The starting design was an 84-residue minibinder set against a mostly helical patch of an IclR family transcriptional regulator from Actinomycetes. All structures and outcomes described here came from computation, and none from experiment.

Target sequence: MATMARPTVQDTRSSLRRALDLLDAFSPDATELTMRELAARSGVSRSTTHRLVTELLEWGALERGKRGVRLGIKLFELGAMAPTQGTMREAASPFLHTLNEVTHLTANLAIREGAHIVYLEKIGSRTLRVPHSRLGGRGALHATGLGKAILAFSPPAEIAEYATAPLAAITSKTITDETVLTRELAGIRRTGVALDVEESLLGLFCVAAPIRDARGTAIAAVSVTGATARSQAERFSPTVIATARAIEHRLSSLEA

Starting binder sequence: MSENEKILEELEKKLEELGISDDPYIKALLKASKKDTIFLYKLLILFSNAKTPTAEVFKLLMNLTDDPEIKKALREVIKKKEKK

Structure prediction before any mutation:
Amino acid sequence: MATMARPTVQDTRSSLRRALDLLDAFSPDATELTMRELAARSGVSRSTTHRLVTELLEWGALERGKRGVRLGIKLFELGAMAPTQGTMREAASPFLHTLNEVTHLTANLAIREGAHIVYLEKIGSRTLRVPHSRLGGRGALHATGLGKAILAFSPPAEIAEYATAPLAAITSKTITDETVLTRELAGIRRTGVALDVEESLLGLFCVAAPIRDARGTAIAAVSVTGATARSQAERFSPTVIATARAIEHRLSSLEA
Amino acid sequence: MSENEKILEELEKKLEELGISDDPYIKALLKASKKDTIFLYKLLILFSNAKTPTAEVFKLLMNLTDDPEIKKALREVIKKKEKK
């Protein structure tokens, strides 16, 4: 048996932080987890995990599955009431459907959250699945067409601040040099459209346009995504730009 | 100039680029749509695609409007395109 001569490292997180860390243990590849798996992924003790999971089940953040627990429907209910995403999704919805129908490509809507985009809506093709563009998924600003469209129409100070951190390589095609990114964003400001050819996922292209407020600042972006070679990406630029303009207009009408 | 007038002007340019600016069925559709800003934008998105829309695309648009005059004009466009 191990001696008790060494000091024990205590978990100094609050009970609330520990419960939130348990929720963060889930991922698209791990949608149901046992108590053991939750404890291991969160670093919360087995006994504390059991106690907190009981409270999360009672409140509805978790629900029981066959082998463990899953995220509960109450999290969707709360998320659906979030006001910023609600108005944006309402403004975009009719035009995302049209964009999908006329192009036969996946239509996406995203907003910026910190150093990432967050996908708000996806009208998908049945023949192409893009895992990182799922509802609520995140993408890097510099490595996605949506993110580059938002950055290009962000205040200069915010662009500069983003570029102070290393630009992670998501694929071998991702822009990782600040000077190259700055030049890319200048081109996007000129054309009104961002291209992402294999920068976020090899084998995929993305064409995105910013959704701007009255000041010209991007508050969201809309895109199409396909598995087609780079030579087809630019042909969708006018359609994506028209879609962004339609969303801007409807958003203005809903907020008036 | 109203937003609908701006959209219609841009639609006319797209129709010229597609070589269908003189199509009386498309013209009738634009006239029926002139007061529906949302639907005018849907038409702009559709015609901004580099290809001339097929009858199938117009059939899908039938489900995106409740306006009986727009639906009537869409049916005529669809009939014309299926005739060939």

The binder's third helix lay across the site. Its Ile38, Tyr41, Lys42 and Ile45 gathered around the target's Phe95, with Tyr41 also reaching Arg245, Ala246 and His249, and Ile45 reaching Thr98, Ala242 and Thr243. Binder Leu44 and Leu46 rested on target Ala242 and Val102, respectively, and the following loop hydrogen-bonded to target Thr239 and Val102. On one flank, Glu3 and Glu10 of the binder's first helix formed salt bridges with target Arg245. On the other, Leu60 of its fourth helix leaned on target Glu101.

## Candidate 1: E10Q and T37L

With E10Q and T37L, predicted binding was much weaker than for the starting design. Glutamine resembles glutamate but carries no charge, and binder position 10 lost its salt bridge to target Arg245. Leu37, in the third helix, lay against target His249 as threonine had. Binder Tyr41 and Leu44 also slipped off target Arg245 and Ala242, respectively. The missing charge was a plausible cause, though neither substitution was tested alone.

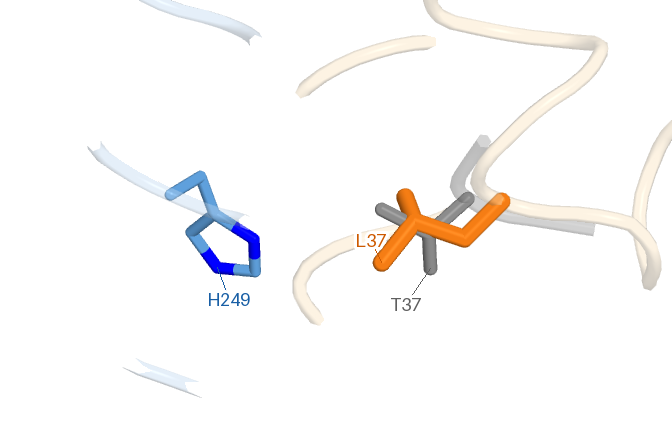
T37L beside target His249, with the old side chain in gray, the new one in orange and the target in blue. Dashes in these pictures mark polar contacts in a single prediction; the description keeps to bonds found in a majority of the models.

## Candidate 2: E10L and I38V

Pairing E10L with I38V also weakened predicted binding sharply. The binder's smaller Val38 still met target Phe95, but Leu10 found no lasting partner. A hydrocarbon side chain cannot pair with the charge of target Arg245, which again cast suspicion on the loss of Glu10.

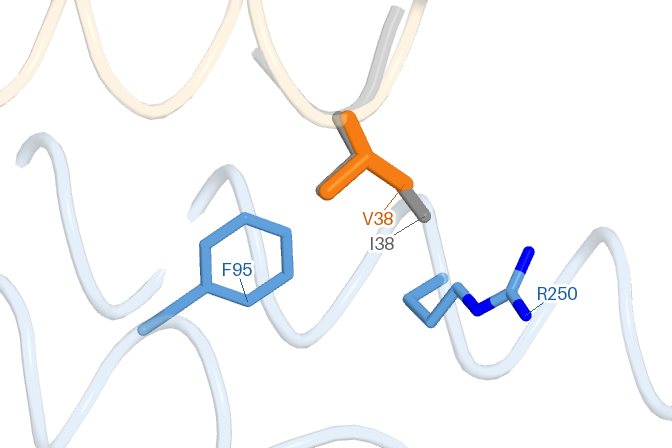
I38V with target Phe95 and Arg250.

## Candidate 3: E10F and K14H

E10F and K14H, both in the first helix, gave far weaker predicted binding. Binder Glu10 had paired with target Arg245, whereas Lys14 had only grazed target Pro238. The variant could not be placed reliably, so its new contacts were unknown, but phenylalanine could not have preserved the salt bridge.

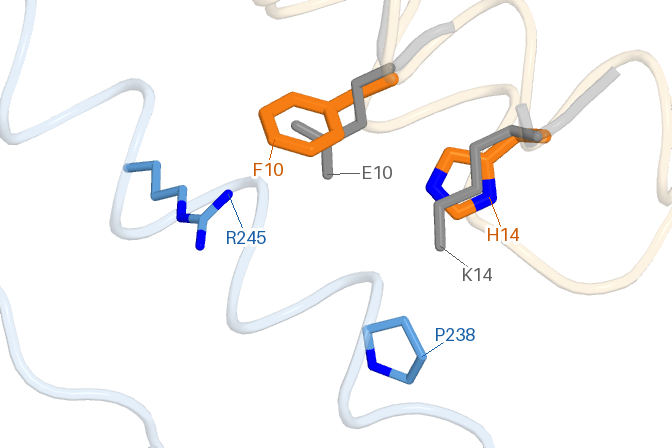
E10F and K14H with target Pro238 and Arg245.

## Candidate 4: I38V and V57L

Predicted binding was essentially unchanged by I38V and V57L, and the starting design remained the best design so far. Binder Val38 stayed on target Phe95, while Leu57, in the fourth helix, only brushed target Glu101 and Val102. Since valine was tolerated at position 38 here, E10L became the likelier culprit in candidate 2.

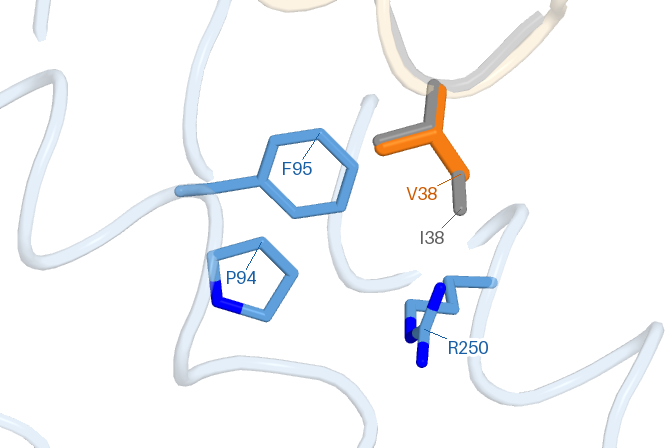
I38V with target Pro94, Phe95 and Arg250.

## Candidate 5: E3A and I7A

The substitutions E3A and I7A led to weaker predicted binding. Binder Glu3 had paired with target Arg245 and lain against His249, and Ile7 had lightly touched Arg245. Neither alanine kept a steady contact, presumably for lack of reach and charge. Binder Asn49 gained contacts in the loop, but Tyr41 and Leu44 lost the same ones as in candidate 1.

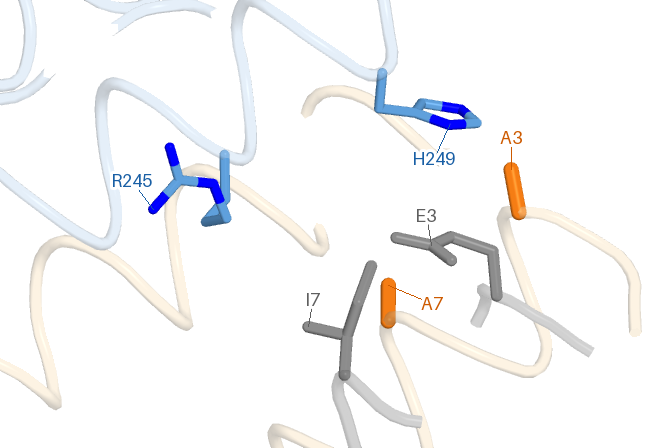
E3A and I7A with target Arg245 and His249.

## Candidate 6: I7V and I38L

I7V together with I38L was predicted to bind more weakly. The binder's shorter Val7 no longer reached target Arg245. Leu38 still sat on target Phe95, but binder Lys42 came away from target Pro94. Leucine branches farther from the backbone than isoleucine and may have disturbed the local fit, although such small contact changes did not clearly explain the result.

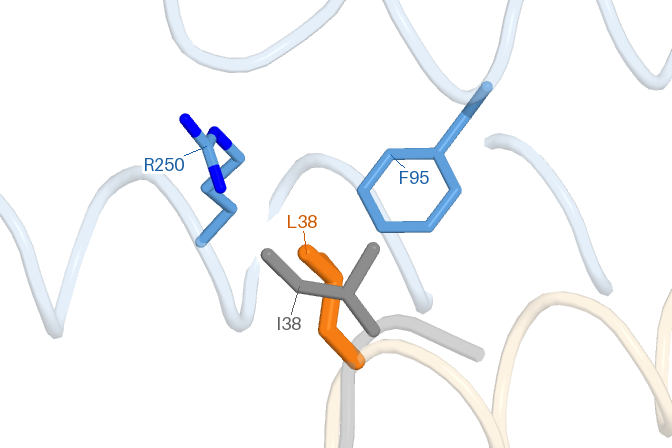
I38L with target Phe95 and Arg250.

## Candidate 7: E3D and K14A

Combining E3D and K14A lowered predicted binding strength. Binder Asp3 kept the negative charge and hydrogen-bonded to target His249, but the salt bridge with Arg245 disappeared, probably because aspartate is one carbon shorter. Ala14 also gave up lysine's faint contact with target Pro238.

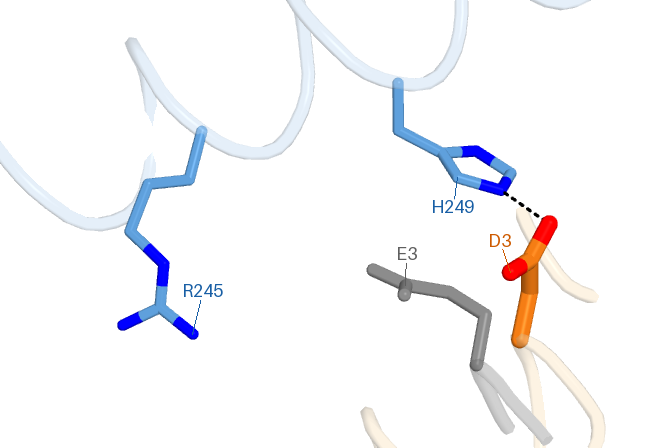
E3D with target Arg245 and His249.

## Candidate 8: Y41E and K51H

For Y41E with K51H, predicted binding fell steeply. The ring of binder Tyr41 had spanned target Phe95, Arg245, Ala246 and His249, a surface that a small charged group would cover poorly. K51H removed a loop charge lying close to the like-charged target Arg235, which in principle could have helped. No dependable binding arrangement emerged, so blaming the lost ring remained an inference.

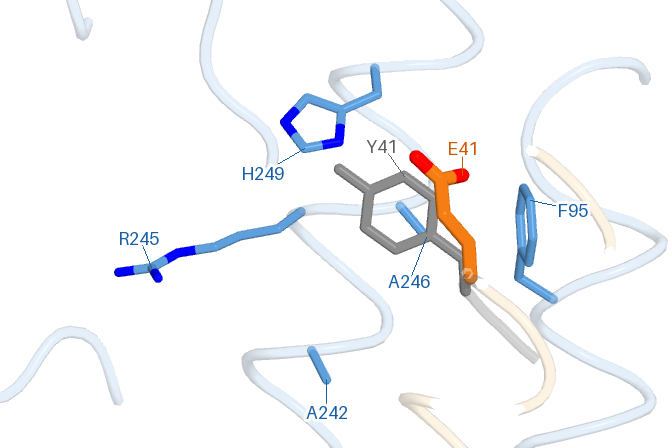
Y41E with target Phe95, Ala242, Arg245, Ala246 and His249.

## Candidate 9: Y41R and L46V

Y41R and L46V produced much weaker predicted binding. Again the binder's position on the target was uncertain. Arginine would have put a positive charge near target Arg245, and valine shortened the side chain that had rested on target Val102. With either charge at binder position 41 faring badly, the aromatic ring looked important, though each test included a second substitution.

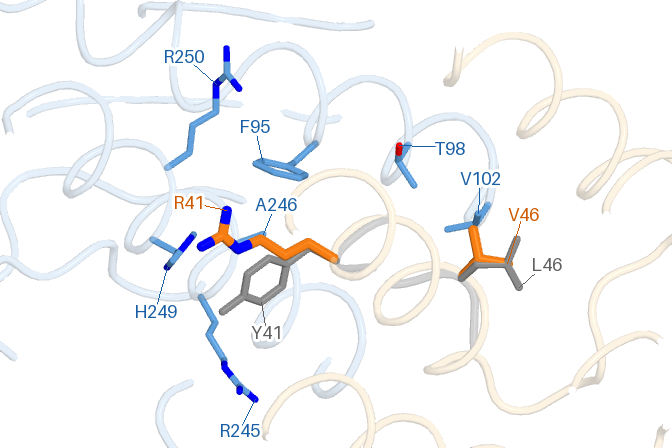
Y41R and L46V laid onto the earlier design's pose, with target Phe95, Thr98, Val102, Arg245, Ala246, His249 and Arg250.

## Candidate 10: L44F and L60K

L44F and L60K strengthened predicted binding, and both were carried forward in the new best design so far. Binder Lys60 lay against target Glu101 as leucine had, but added a salt bridge. Phe44 offered a broad ring to the small target Ala242. Binder Tyr41 traded its contact with target Arg245 for a hydrogen bond to His249, and a few peripheral contacts shifted. The new charge pair was an appealing explanation, but the credit could not be divided.

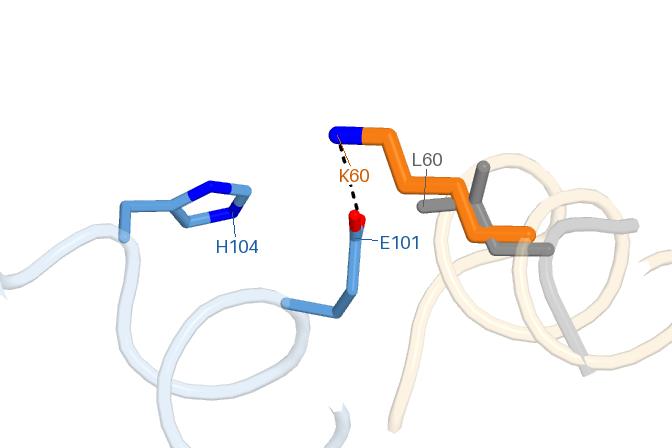
L60K with target Glu101 and His104.

## Candidate 11: I38V and K42S

Adding I38V and K42S made predicted binding far weaker than for candidate 10. Binder Lys42 had stretched across target Pro94, Phe95 and Thr98, whereas serine scarcely reached Phe95. The binder shifted: Val38 now met target Phe95 and His249, and binder Tyr41 and Ile45 both left Phe95. Given the earlier tolerance of I38V, losing lysine's long hydrocarbon stem was the more probable cause.

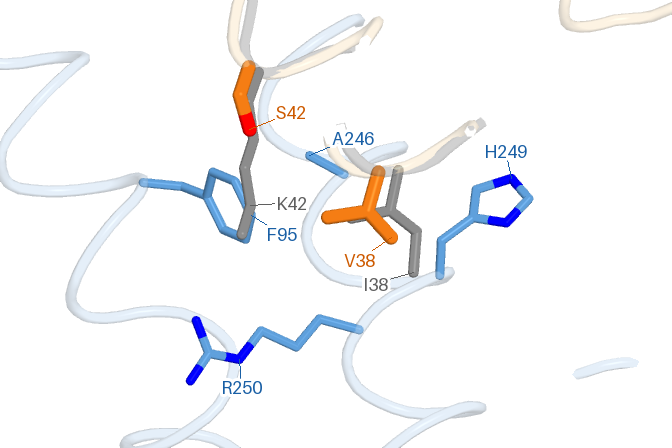
I38V and K42S, with the old binder laid onto the new pose, near target Phe95, Ala246, His249 and Arg250.

## Candidate 12: I38M and K42P

Much weaker predicted binding followed from I38M and K42P. Binder Met38 touched target Phe95 and Arg250 but not Pro94. Pro42 kept Phe95 while losing target Pro94 and Thr98. Like serine, proline probably lacked the necessary reach, and its missing backbone amide hydrogen may also have strained the third helix.

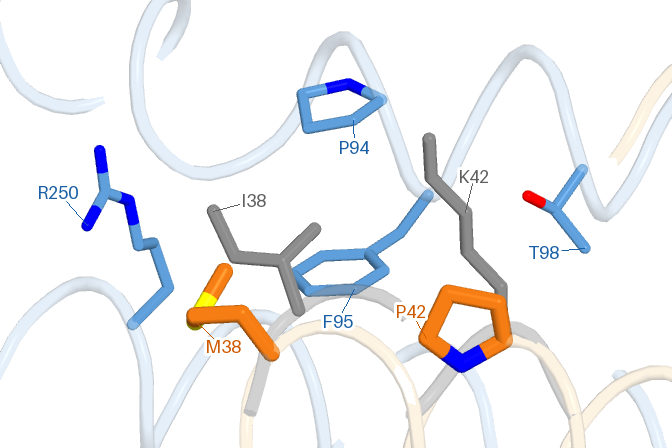
I38M and K42P with target Pro94, Phe95, Thr98 and Arg250.

## Candidate 13: K60R and L61I

With K60R and L61I, predicted binding became stronger, and this candidate took over as the best design so far. Binder Arg60 retained the salt bridge to target Glu101, added hydrogen bonds to that residue's backbone and to His104, and lay against both. Arginine's flat guanidinium group can donate hydrogen bonds in several directions, which likely suited this polar edge. Ile61 skimmed target Thr98 and Val102, where leucine had made no steady contact. Binder Leu64 settled against target Glu101, while Asn49 lost its backbone hydrogen bond to target Thr239.

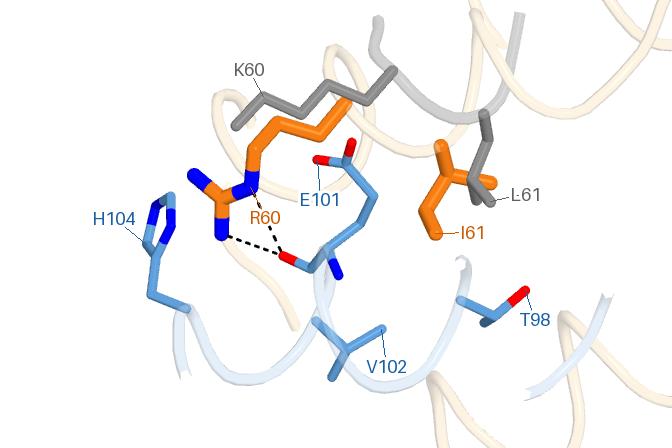
K60R and L61I with target Thr98, Glu101, Val102 and His104.

## Candidate 14: E10Q and R60L

Relative to candidate 13, E10Q and R60L weakened predicted binding. Each removed a salt bridge. Binder Gln10 merely grazed target Arg245, and Leu60 touched target Glu101 and Val102 without any of arginine's hydrogen bonds. New hydrogen bonds from binder Asn49 and Asn63 apparently did not compensate. The drop was milder than in candidate 1, suggesting that T37L or the surrounding design had also mattered there.

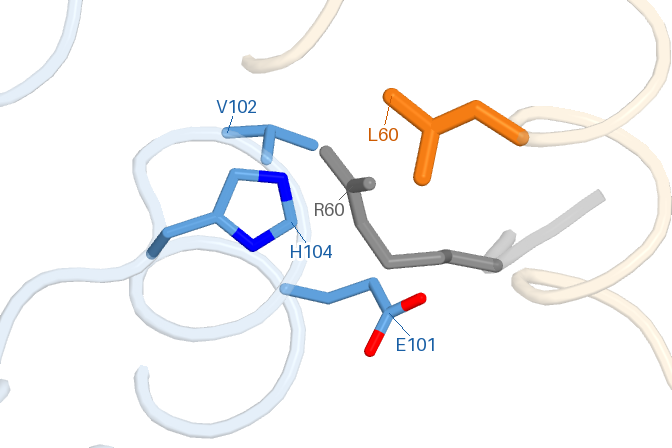
R60L with target Glu101, Val102 and His104.

## Candidate 15: R60M and L64M

The candidate carrying R60M and L64M was predicted to bind more weakly than the best design so far. Binder Met60 still lay on target Glu101 but formed no salt bridge or hydrogen bonds and lost His104. Met64 kept target Glu101 while leaving Thr98. As with leucine, nonpolar contact alone seemed insufficient at position 60.

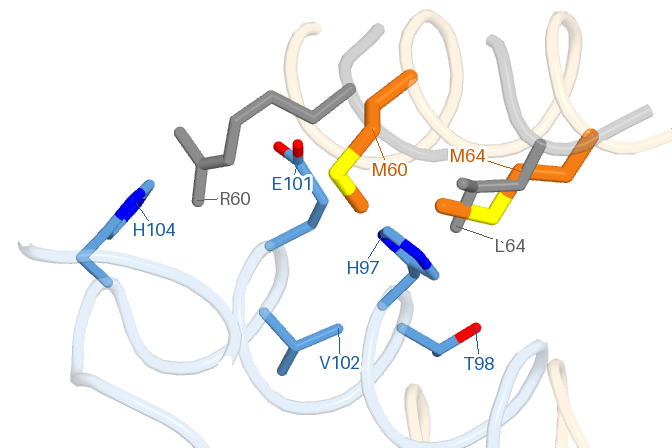
R60M and L64M with target His97, Thr98, Glu101, Val102 and His104.

## Candidate 16: F44M and S48D

Predicted binding dropped a long way with F44M and S48D. Binder Met44 made only glancing contact with target Ala242. In the loop, Asp48 preserved the backbone hydrogen bond to target Thr239 and also pressed against Ala242. Losing the ring, placing a charge beside a nonpolar residue, or both could have been responsible.

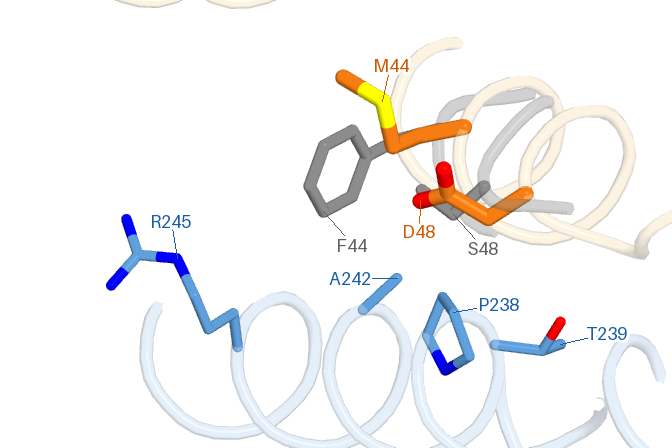
S48D and F44M with target Pro238, Thr239, Ala242 and Arg245.

## The resulting design

Candidate 13 was the best overall. It differed from the start by L44F, L60R and L61I, its predicted binding was much stronger, and its interface was modelled with confidence.

Final binder sequence: MSENEKILEELEKKLEELGISDDPYIKALLKASKKDTIFLYKLFILFSNAKTPTAEVFKRIMNLTDDPEIKKALREVIKKKEKK

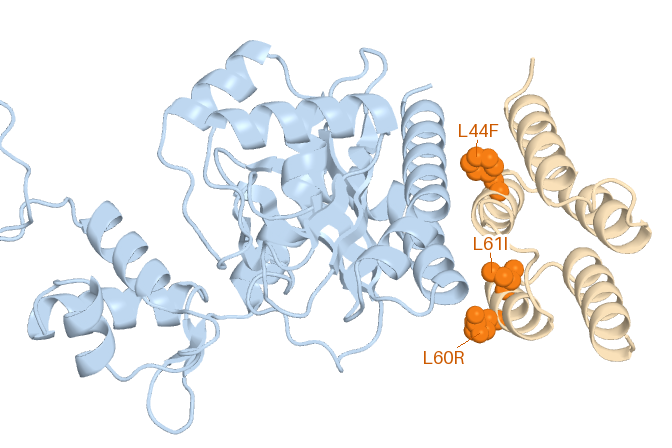
The whole final complex, with the target in pale blue, the binder in pale orange and the side chains that differ from the start as orange spheres.

## What the target wanted

At the center, the predictions favored a largely nonpolar face on the binder's third helix: aromatic Tyr41 across target Phe95, Ala246 and His249, the long Lys42 over Pro94, Phe95 and Thr98, and Phe44 on Ala242. Binder Ile38 and Ile45 completed the packing around target Phe95, and Leu46 covered Val102. Valine was tolerated at position 38 in one pairing, and position 45 was never varied.

At the edges, the predictions favored complementary charge: binder Glu10 opposite target Arg245, and Arg60 opposite Glu101 and His104, with Leu64 packed alongside. Glutamate also seemed preferable at binder position 3, although it was not among the final design's steady contacts.

Because substitutions always came in pairs, these preferences were inferences. The predictions argued against an uncharged residue at binder position 10, a charge at 41, serine or proline at 42, a nonpolar residue at 60, and methionine at 44 combined with aspartate at 48.